# Nanobody mutations against the GpW protein of Hyphomicrobiales

Target, GpW from Hyphomicrobiales: MSVDWTNPCARAAALRTAYFELLSGAGEVSIRHRSGETDREVSFAASDLGRLRQEMQSAEDACLVVSGRAPIRRRGSISAGRM

Starting nanobody, numbered sequentially along the chain: DVQLVESGGGLVQAGGSLRLSCAASGFNIFDYDSYWGRQAPGKGREWVSGILAGSKSGAYASSVKGRFTISRDNAKNTLYLQMNNLKPEDTALYYCVKGNGNGSDSDDDRRRRNYWGQGTQVTVSS

In silico complex, binder last:
Amino acid sequence: MSVDWTNPCARAAALRTAYFELLSGAGEVSIRHRSGETDREVSFAASDLGRLRQEMQSAEDACLVVSGRAPIRRRGSISAGRM
Amino acid sequence: DVQLVESGGGLVQAGGSLRLSCAASGFNIFDYDSYWGRQAPGKGREWVSGILAGSKSGAYASSVKGRFTISRDNAKNTLYLQMNNLKPEDTALYYCVKGNGNGSDSDDDRRRRNYWGQGTQVTVSS
């Protein structure tokens, strides 16, 4: 059940699901994840939506790099948090 | 101003396929996160599939992964949901939603507010 947090593609997939669940009206979402033998849980509330999107996008970019592809081009946005 | 209109629902036998469309107006669908949700009778809303602004990659709820495919046609400003191998438990009102923007949209309401379509009914008979 826990997500391999050292794999950026697995991390991106988990964050994507959490992001859309939170965006679609869940009050809170949680991800169980592991790094090596450490098993942890992180929770995101509705107020964290902007931060979650930033973390998700970073993981998506890292996944593209590991896959030999260029990161997705992005532009700044108020809804994506302050940059 | 912002409007989302779903179509393509209907009655289908289990194992069948449908493609839902969500025609968007008042914003450029490529610049915003978008998703499909559904609501079965007597149940709460459930997220089904989403696609991020500027991305071709979709995300899927575990219950539909491998069976449903989200896509976007930017020239037609339309979001699609291809639903294959439909099951009776997929019966629900399906609706599309415009989420947060990734563009330089000057309208504060459009950037931060979700907008909902009216929904299209999908009924899967066993």
């Amino acid at each position: 059940m826990s997500v391999d947090w050292t794999n950026p593609c697995a991390r991106a997939a988990a964050l994507r699901t959490a992001y859309f669940e939170l965006l679609s009206g869940a009050g809170e979402v949680s991800i169980r994840h592991r790094s090596g033998e450490t098993d942890r849980e992180v929770s995101f509330a509705a107020s964290d939506l902007g931060r979650l999107r930033q973390e998700m996008q970073s993981a998506e970019d890292a996944c593209l790099v590991v896959s030999g592809r260029a990161p997705i081009r992005r532009r700044g946005s108020i809804s994506a948090g302050r940059m | 101003d912002v409007q989302l209109v779903e179509s393509g629902g209907g009655l289908v036998q289990a194992g069948g396929s449908l493609r839902l469309s969500c025609a968007a107006s008042g914003f450029n669908i490529f610049d915003y996160d978008s998703y499909w949700g559904r609501q079965a009778p007597g149940k709460g809303r459930e997220w089904v599939s989403g696609i991020l602004a500027g991305s071709k990659s979709g995300a899927y709820a575990s219950s539909v992964k491998g069976r449903f495919t989200i896509s976007r046609d930017n020239a037609k400003n339309t979001l699609y949901l291809q639903m294959n191998n439909l099951k009776p438990e997929d019966t629900a009102l399906y609706y599309c939603v415009k989420g947060n923007g990734n563009g330089s949209d000057s309208d504060d309401d459009r950037r931060r507010r979700n907008y909902w379509g009216q929904g299209t009914q999908v009924t899967v008979s066993s």

All structures and binding effects described here were inferred by computation, and none was measured.

## Design 1: G50D

G50D underperformed the starting nanobody in silico. This CDR2 glycine had grazed target F20, and the mutant could not be placed reliably on the target. A charged carboxylate may be poorly accommodated beside that aromatic ring.

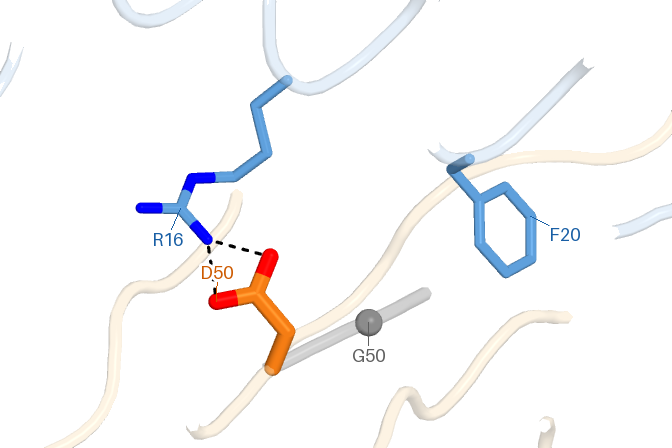
G50D near target R16 and F20, with the old side chain gray, the new one orange and target residues blue. Throughout, dashed lines are the polar contacts of just the one model drawn; the text counts only contacts that most of the models share.

## Design 2: A53W, R111I

A53W with R111I was inferior to the start by the score. A53 in CDR2 had lightly touched target R53, while R111 in CDR3 had no stable contact. No dependable binding geometry emerged. The bulky tryptophan may have been hard to fit, but its effect was not isolated.

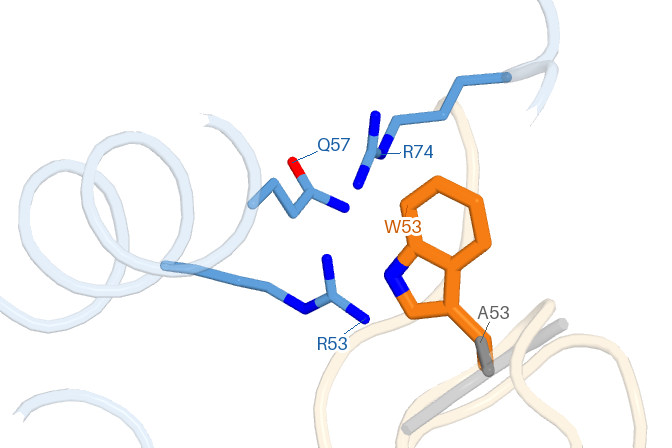
A53W with target R53, Q57 and R74.

## Design 3: N102D, R111F, R112D, N114G

The CDR3 mutations N102D, R111F, R112D and N114G together underperformed in silico. N102 had brushed target R53 and N114 target L23, and neither arginine had a lasting partner. The mutant's placement was uncertain, and the slight original contacts did not explain why.

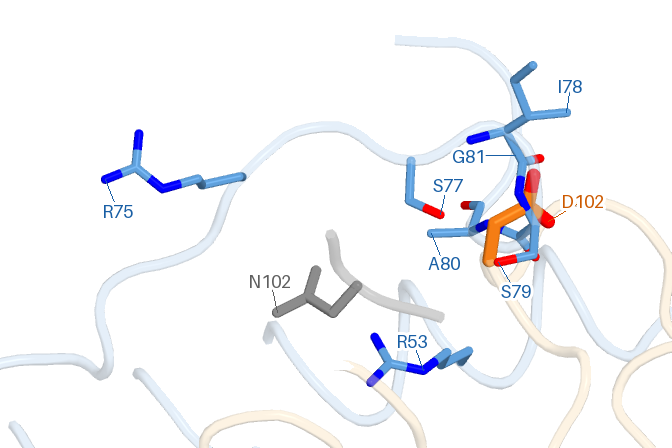
N102D overlaid on the earlier pose, near target R53, R75 and S77.

## Design 4: Y35Q, G50Y, G101F, R112Y

Combining Y35Q, G50Y, G101F and R112Y gave a design inferior by the score. Y35 in CDR1 had rested against target F20, L23 and S24, and binder G50 had grazed F20. CDR3 residues G101 and R112 had no regular contacts. No convincing complex was predicted, perhaps through loss of the Y35 ring or crowding at binder position 50.

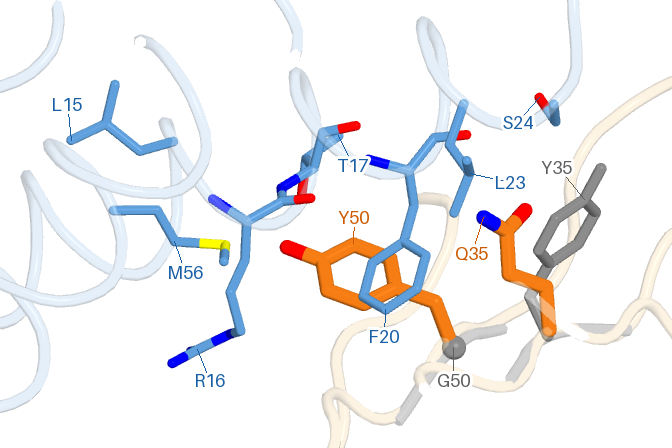
Y35Q and G50Y overlaid on the earlier pose, near target F20, L23 and S24.

## Design 5: N100S, G101Y, N102S, R111F

With N100S, G101Y, N102S and R111F in CDR3, the design roughly matched the start in silico. S100 kept marginal contact with target L23 and L49 but not Y19, and S102 lost a faint contact with target R53. Neither new aromatic ring found a consistent partner, so little changed at the interface.

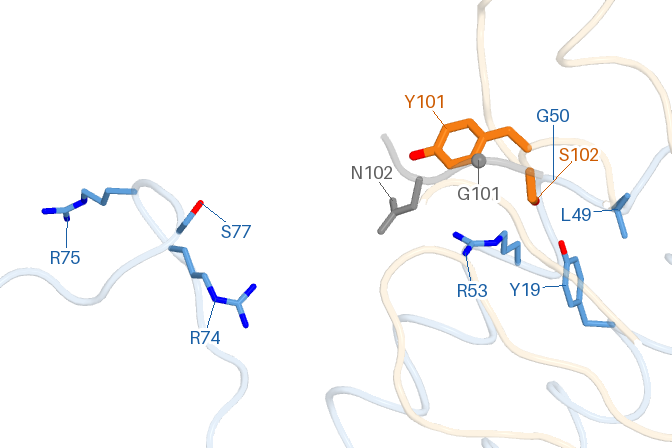
G101Y and N102S with target Y19, L49 and R53.

## Design 6: N102D, R111F

N102D and R111F left the score essentially unchanged. D102 made no lasting contact with target R53 despite its complementary charge, and F111 remained unengaged. The binder shifted, and framework W47 lost its packing against target T17. Tolerance of this pair suggested that the setback in design 3 involved R112D or N114G.

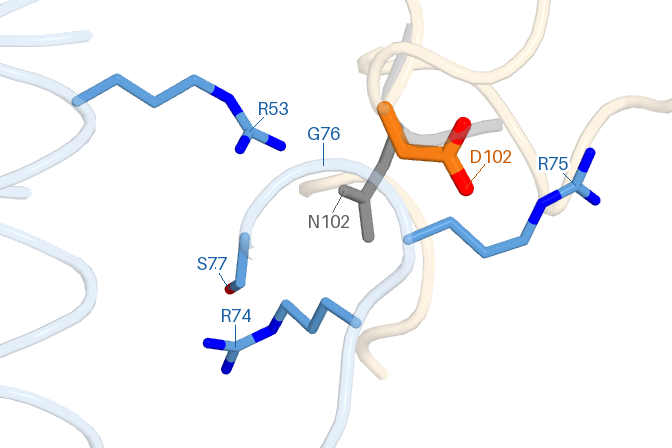
N102D with target R53, R74 and R75.

## Design 7: L52H

L52H performed on a par with the start in silico. The CDR2 leucine had nestled against target Y19, F20 and M56. Histidine retained M56 and gave up the aromatic contacts, instead packing against and hydrogen-bonding to target E60. The polar gain may have offset the hydrophobic loss. The starting nanobody remained the running best.

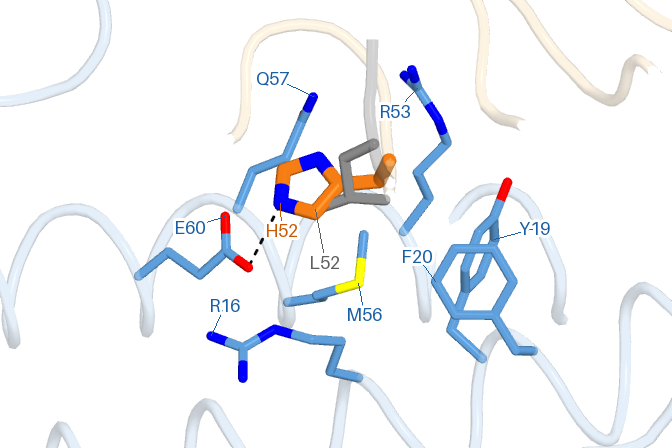
L52H with target Y19, F20, M56 and E60.

## Design 8: Y35D

By the score, Y35D was inferior to the running best. It removed the CDR1 ring that had covered target F20, L23 and S24, and no reliable complex was found. This largely nonpolar patch appeared to suit an aromatic side chain better than a short, charged one.

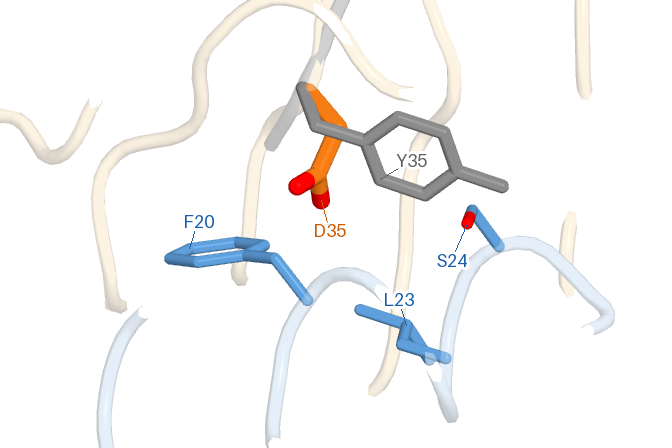
Y35D overlaid on the earlier pose, with target F20, L23 and S24.

## Design 9: L52I

L52I outperformed the start in silico and became the running best. Like leucine, isoleucine packed against target Y19, F20 and M56, and the backbone of binder G58 gained a hydrogen bond to target R16. Branching nearer the backbone may have adjusted CDR2 while preserving its hydrophobic fit.

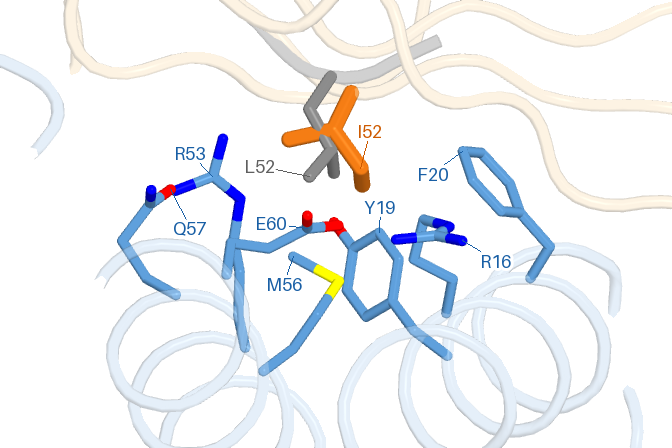
L52I with target R16, Y19, F20 and M56.

## Design 10: S57D, S106D

S57D plus S106D was comparable to the running best by the score and was not retained. In CDR2, S57 had lain against target R16, whereas D57 sat near the like-charged target E60. CDR3 position 106 remained unengaged. Binder G58 lost its bond to R16, but binder N114 gained a hydrogen bond to the target L23 backbone, possibly in compensation.

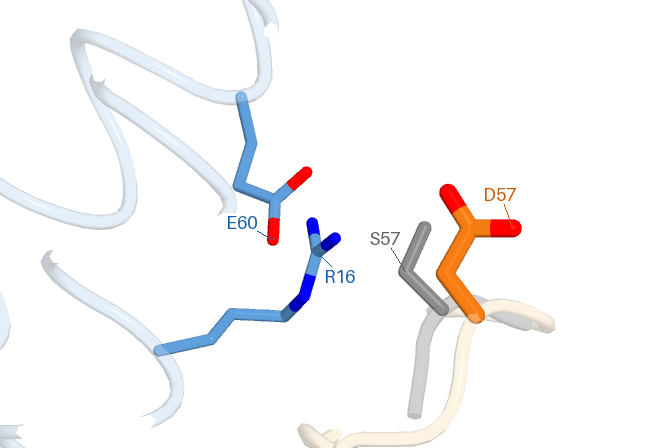
S57D with target R16 and E60.

## Design 11: G103A

G103A made no appreciable difference in silico and was not kept. Neither residue contacted the target consistently from this CDR3 position. The binder moved and lost the bond between its G58 and target R16, which suggested that this bond was not decisive by itself.

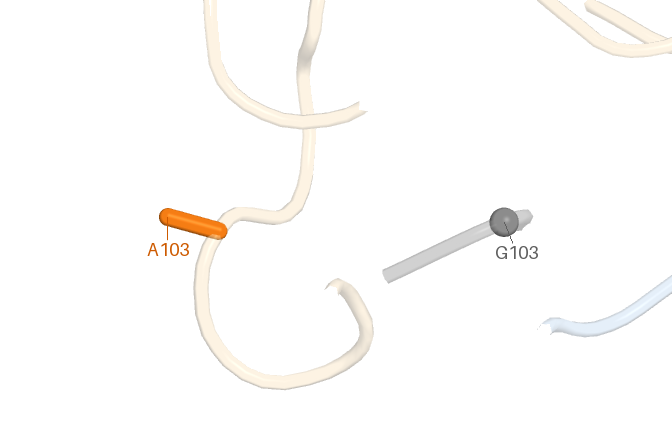
G103A with the earlier binder overlaid on the new pose and no target residue near enough to draw.

## Design 12: A53G, S57D, S106D, D108Y

A53G, S57D, S106D and D108Y together proved superior by the score, and all entered the running best. In a shifted pose, binder G53 grazed target I72 as well as R53. D57 traded serine's contact with target R16 for a salt bridge to R69, although it lay near E60. Previously unengaged CDR3 positions joined in: D106 paired with target R75, and Y108 packed against target G50 and R53.

Binder D31 and Y32 also met R75, and binder N102 hydrogen-bonded to the target R73 backbone, while binder G58 lost its bond to R16. Because the aspartates alone had been neutral in design 10, A53G, D108Y or both probably enabled the pose that let them reach these arginines.

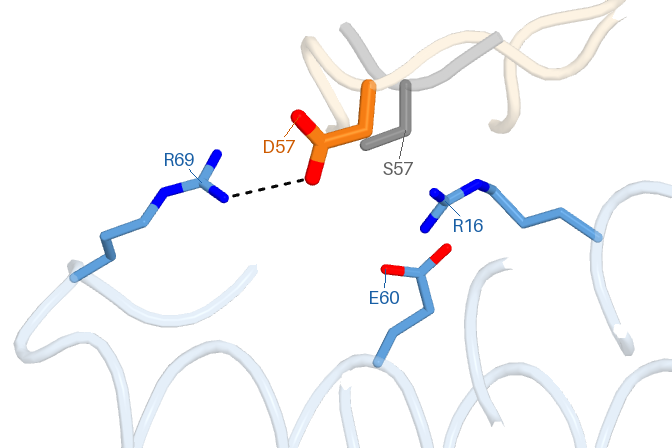
S57D with target R16, E60 and R69.

## Design 13: R110Y

R110Y underperformed the running best in silico. This CDR3 arginine had hydrogen-bonded to the backbone of target L22, G25 and A26 and packed against L23, G25 and L49. Tyrosine only packed against target L49 and G50, plausibly because it lacks arginine's multiple hydrogen-bond donors. As the binder shifted, its R111 and N114 picked up backbone bonds in that region, but its Y32 lost target R75 and its W47 lost target S24.

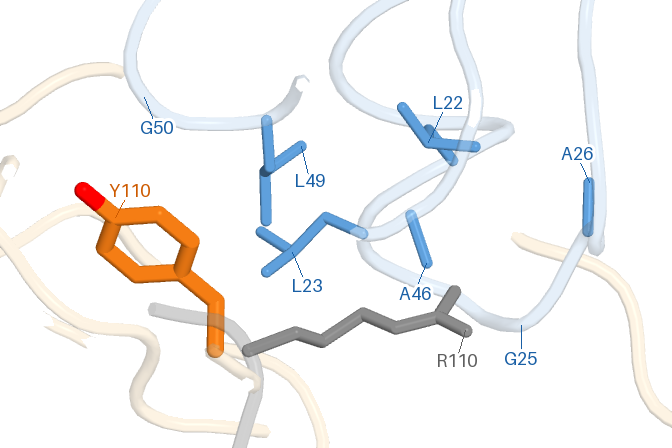
R110Y with target L22, G25, A26 and L49.

## Design 14: D33Y, Y35R

The CDR1 pair D33Y and Y35R was far inferior by the score. D33 had packed against and hydrogen-bonded to target Y19 and formed a salt bridge with R53, while Y35 had covered the patch around F20. The mutant had no credible placement. Losing the acid and introducing a positive charge beside nonpolar residues could both have contributed.

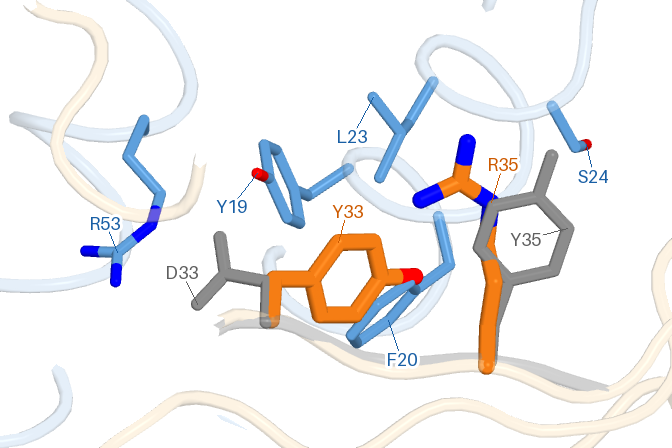
D33Y and Y35R overlaid on the earlier pose, with target Y19, F20, L23 and R53.

## Design 15: K56P, G99I, G103A, S104D

The set K56P, G99I, G103A and S104D outperformed the running best in silico and replaced it. Of the original residues, only G103 had a contact, a faint one with target R75. Now P56 in CDR2 lay against target I72. In CDR3, I99 met target L23, A103 packed against target R53, and D104 formed a salt bridge with that arginine.

The repositioned binder gained a hydrogen bond from its S55 to target E60, while its D31, Y32 and N102 lost their contacts with target R75 and R73. Added nonpolar packing and charge pairing probably outweighed those losses, though no single mutation could be credited.

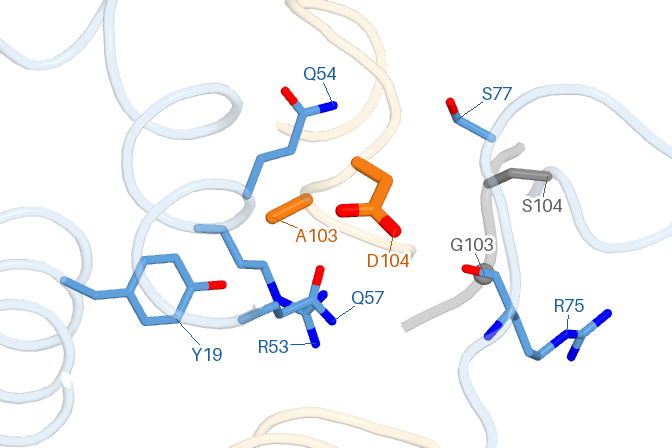
G103A and S104D with the earlier binder overlaid on the new pose, near target Y19, R53 and Q54.

## Design 16: D33P, G54R

Introducing D33P and G54R made the design inferior by the score. P33 still packed against target Y19 but lost aspartate's hydrogen bond to it and the salt bridge to R53. In CDR2, G54 had skimmed target I72, whereas R54 approached the like-charged target R75. Either change could have been costly, even though the shifted pose restored the bond from binder G58 to target R16.

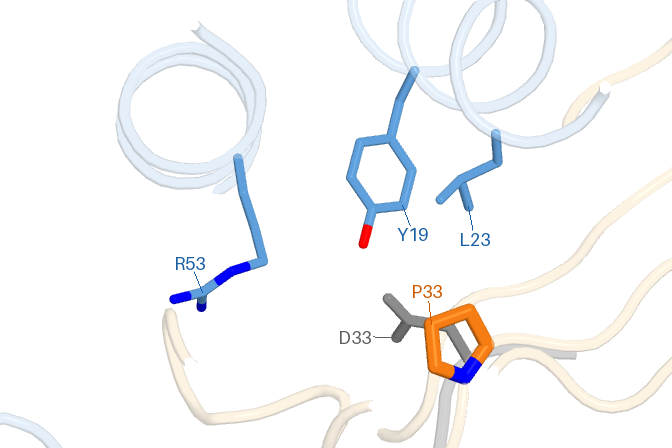
D33P with target Y19, L23 and R53.

## Design 17: I51N, A103P

I51N with A103P was superior by the score and became the running best. CDR2 position 51 grazed target F20 both before and after. P103 extended alanine's packing on target R53 to Y19 and L49, and its ring may also have stiffened CDR3. Binder I52 exchanged target Y19 for R16, binder G58 regained its bond to R16, and D104 reached target G50. The contacts pointed to the proline, but it was not tested alone.

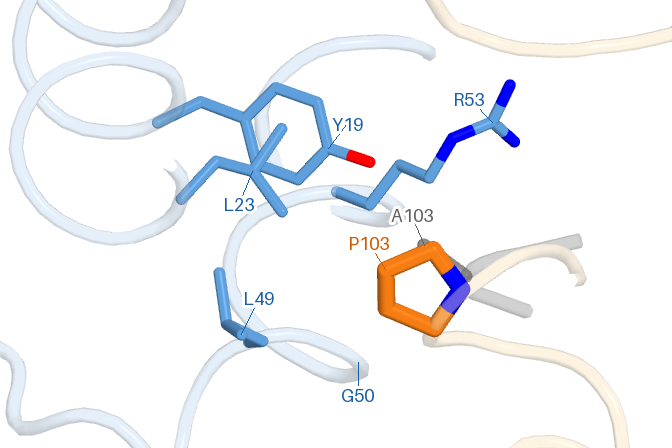
A103P with target Y19, L49 and R53.

## Design 18: A59Q, P103V

In silico, A59Q with P103V underperformed by a wide margin. Q59 in CDR2 kept alanine's contacts with target R16 and F20, but V103 only skimmed target L49 and G50, losing proline's packing. The binder shifted, its I52 returned from target R16 to Y19, and its W47 and S55 lost target S24 and E60, respectively. Both the loss of proline and the added bulk at binder position 59 were plausible causes.

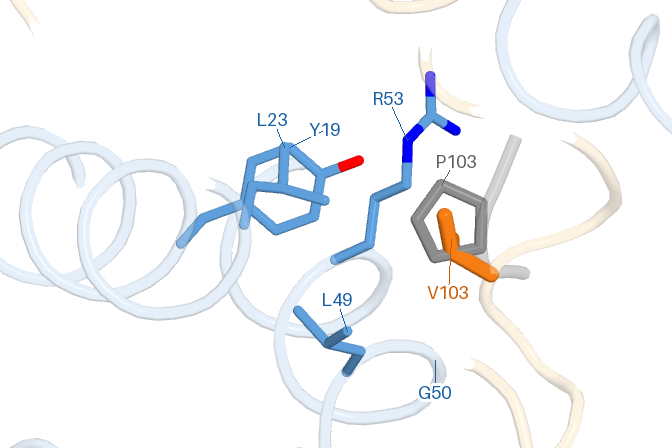
P103V with target Y19, L49, G50 and R53.

## Design 19: A59V

A59V alone was markedly inferior by the score. Valine still packed against target R16 and F20, but the pose moved. Although binder Y35 gained target L23, G58 lost its bond to target R16, P103 lost target Y19, and D104 lost its salt bridge to target R53. Together with design 18, this suggested that larger side chains at position 59 displace the binder.

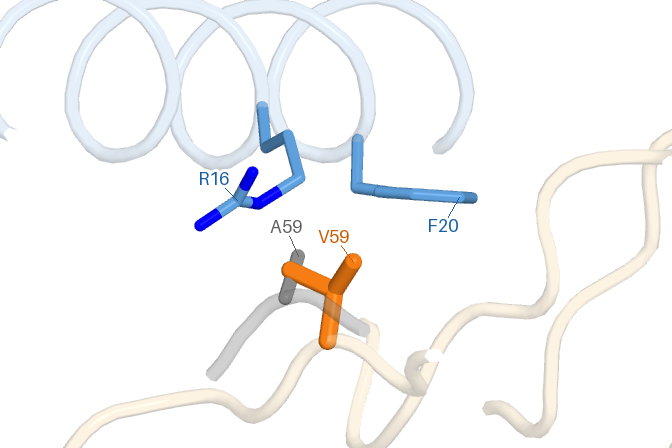
A59V with target R16 and F20.

## Final design and target preferences

Design 17 was the best overall, far outperforming the start in silico with a confidently predicted interface. Relative to the start, it carried I51N, L52I, A53G, K56P, S57D, G99I, G103P, S104D, S106D and D108Y.

Final sequence: DVQLVESGGGLVQAGGSLRLSCAASGFNIFDYDSYWGRQAPGKGREWVSGNIGGSPDGAYASSVKGRFTISRDNAKNTLYLQMNNLKPEDTALYYCVKINGNPDDDDYDRRRRNYWGQGTQVTVSS

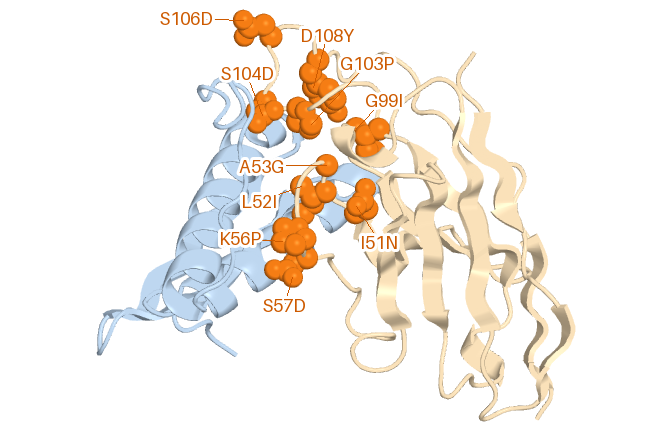
The final complex, with the target pale blue, the binder pale orange and side chains that differ from the start as orange spheres.

The predictions favored aromatic and aliphatic coverage of the helical surface around target F20, supplied by binder Y35, W47, I52 and a small A59. Nonpolar I99 met target L23, P103 fitted against target Y19, L49 and R53, and P56 reached target I72. Acidic binder residues suited the surrounding arginines, with D33 and D104 pairing with target R53, and D57 with R69. Hydrogen bonds from binder D33, W47, S55 and G58 engaged target Y19, E21, E60 and R16, respectively.

The predictions disfavored aspartate at binder positions 35 and 50, a larger side chain at 59, and tyrosine in place of R110. Designs that replaced D33 or P103 also fared worse, although those mutations were never tested alone.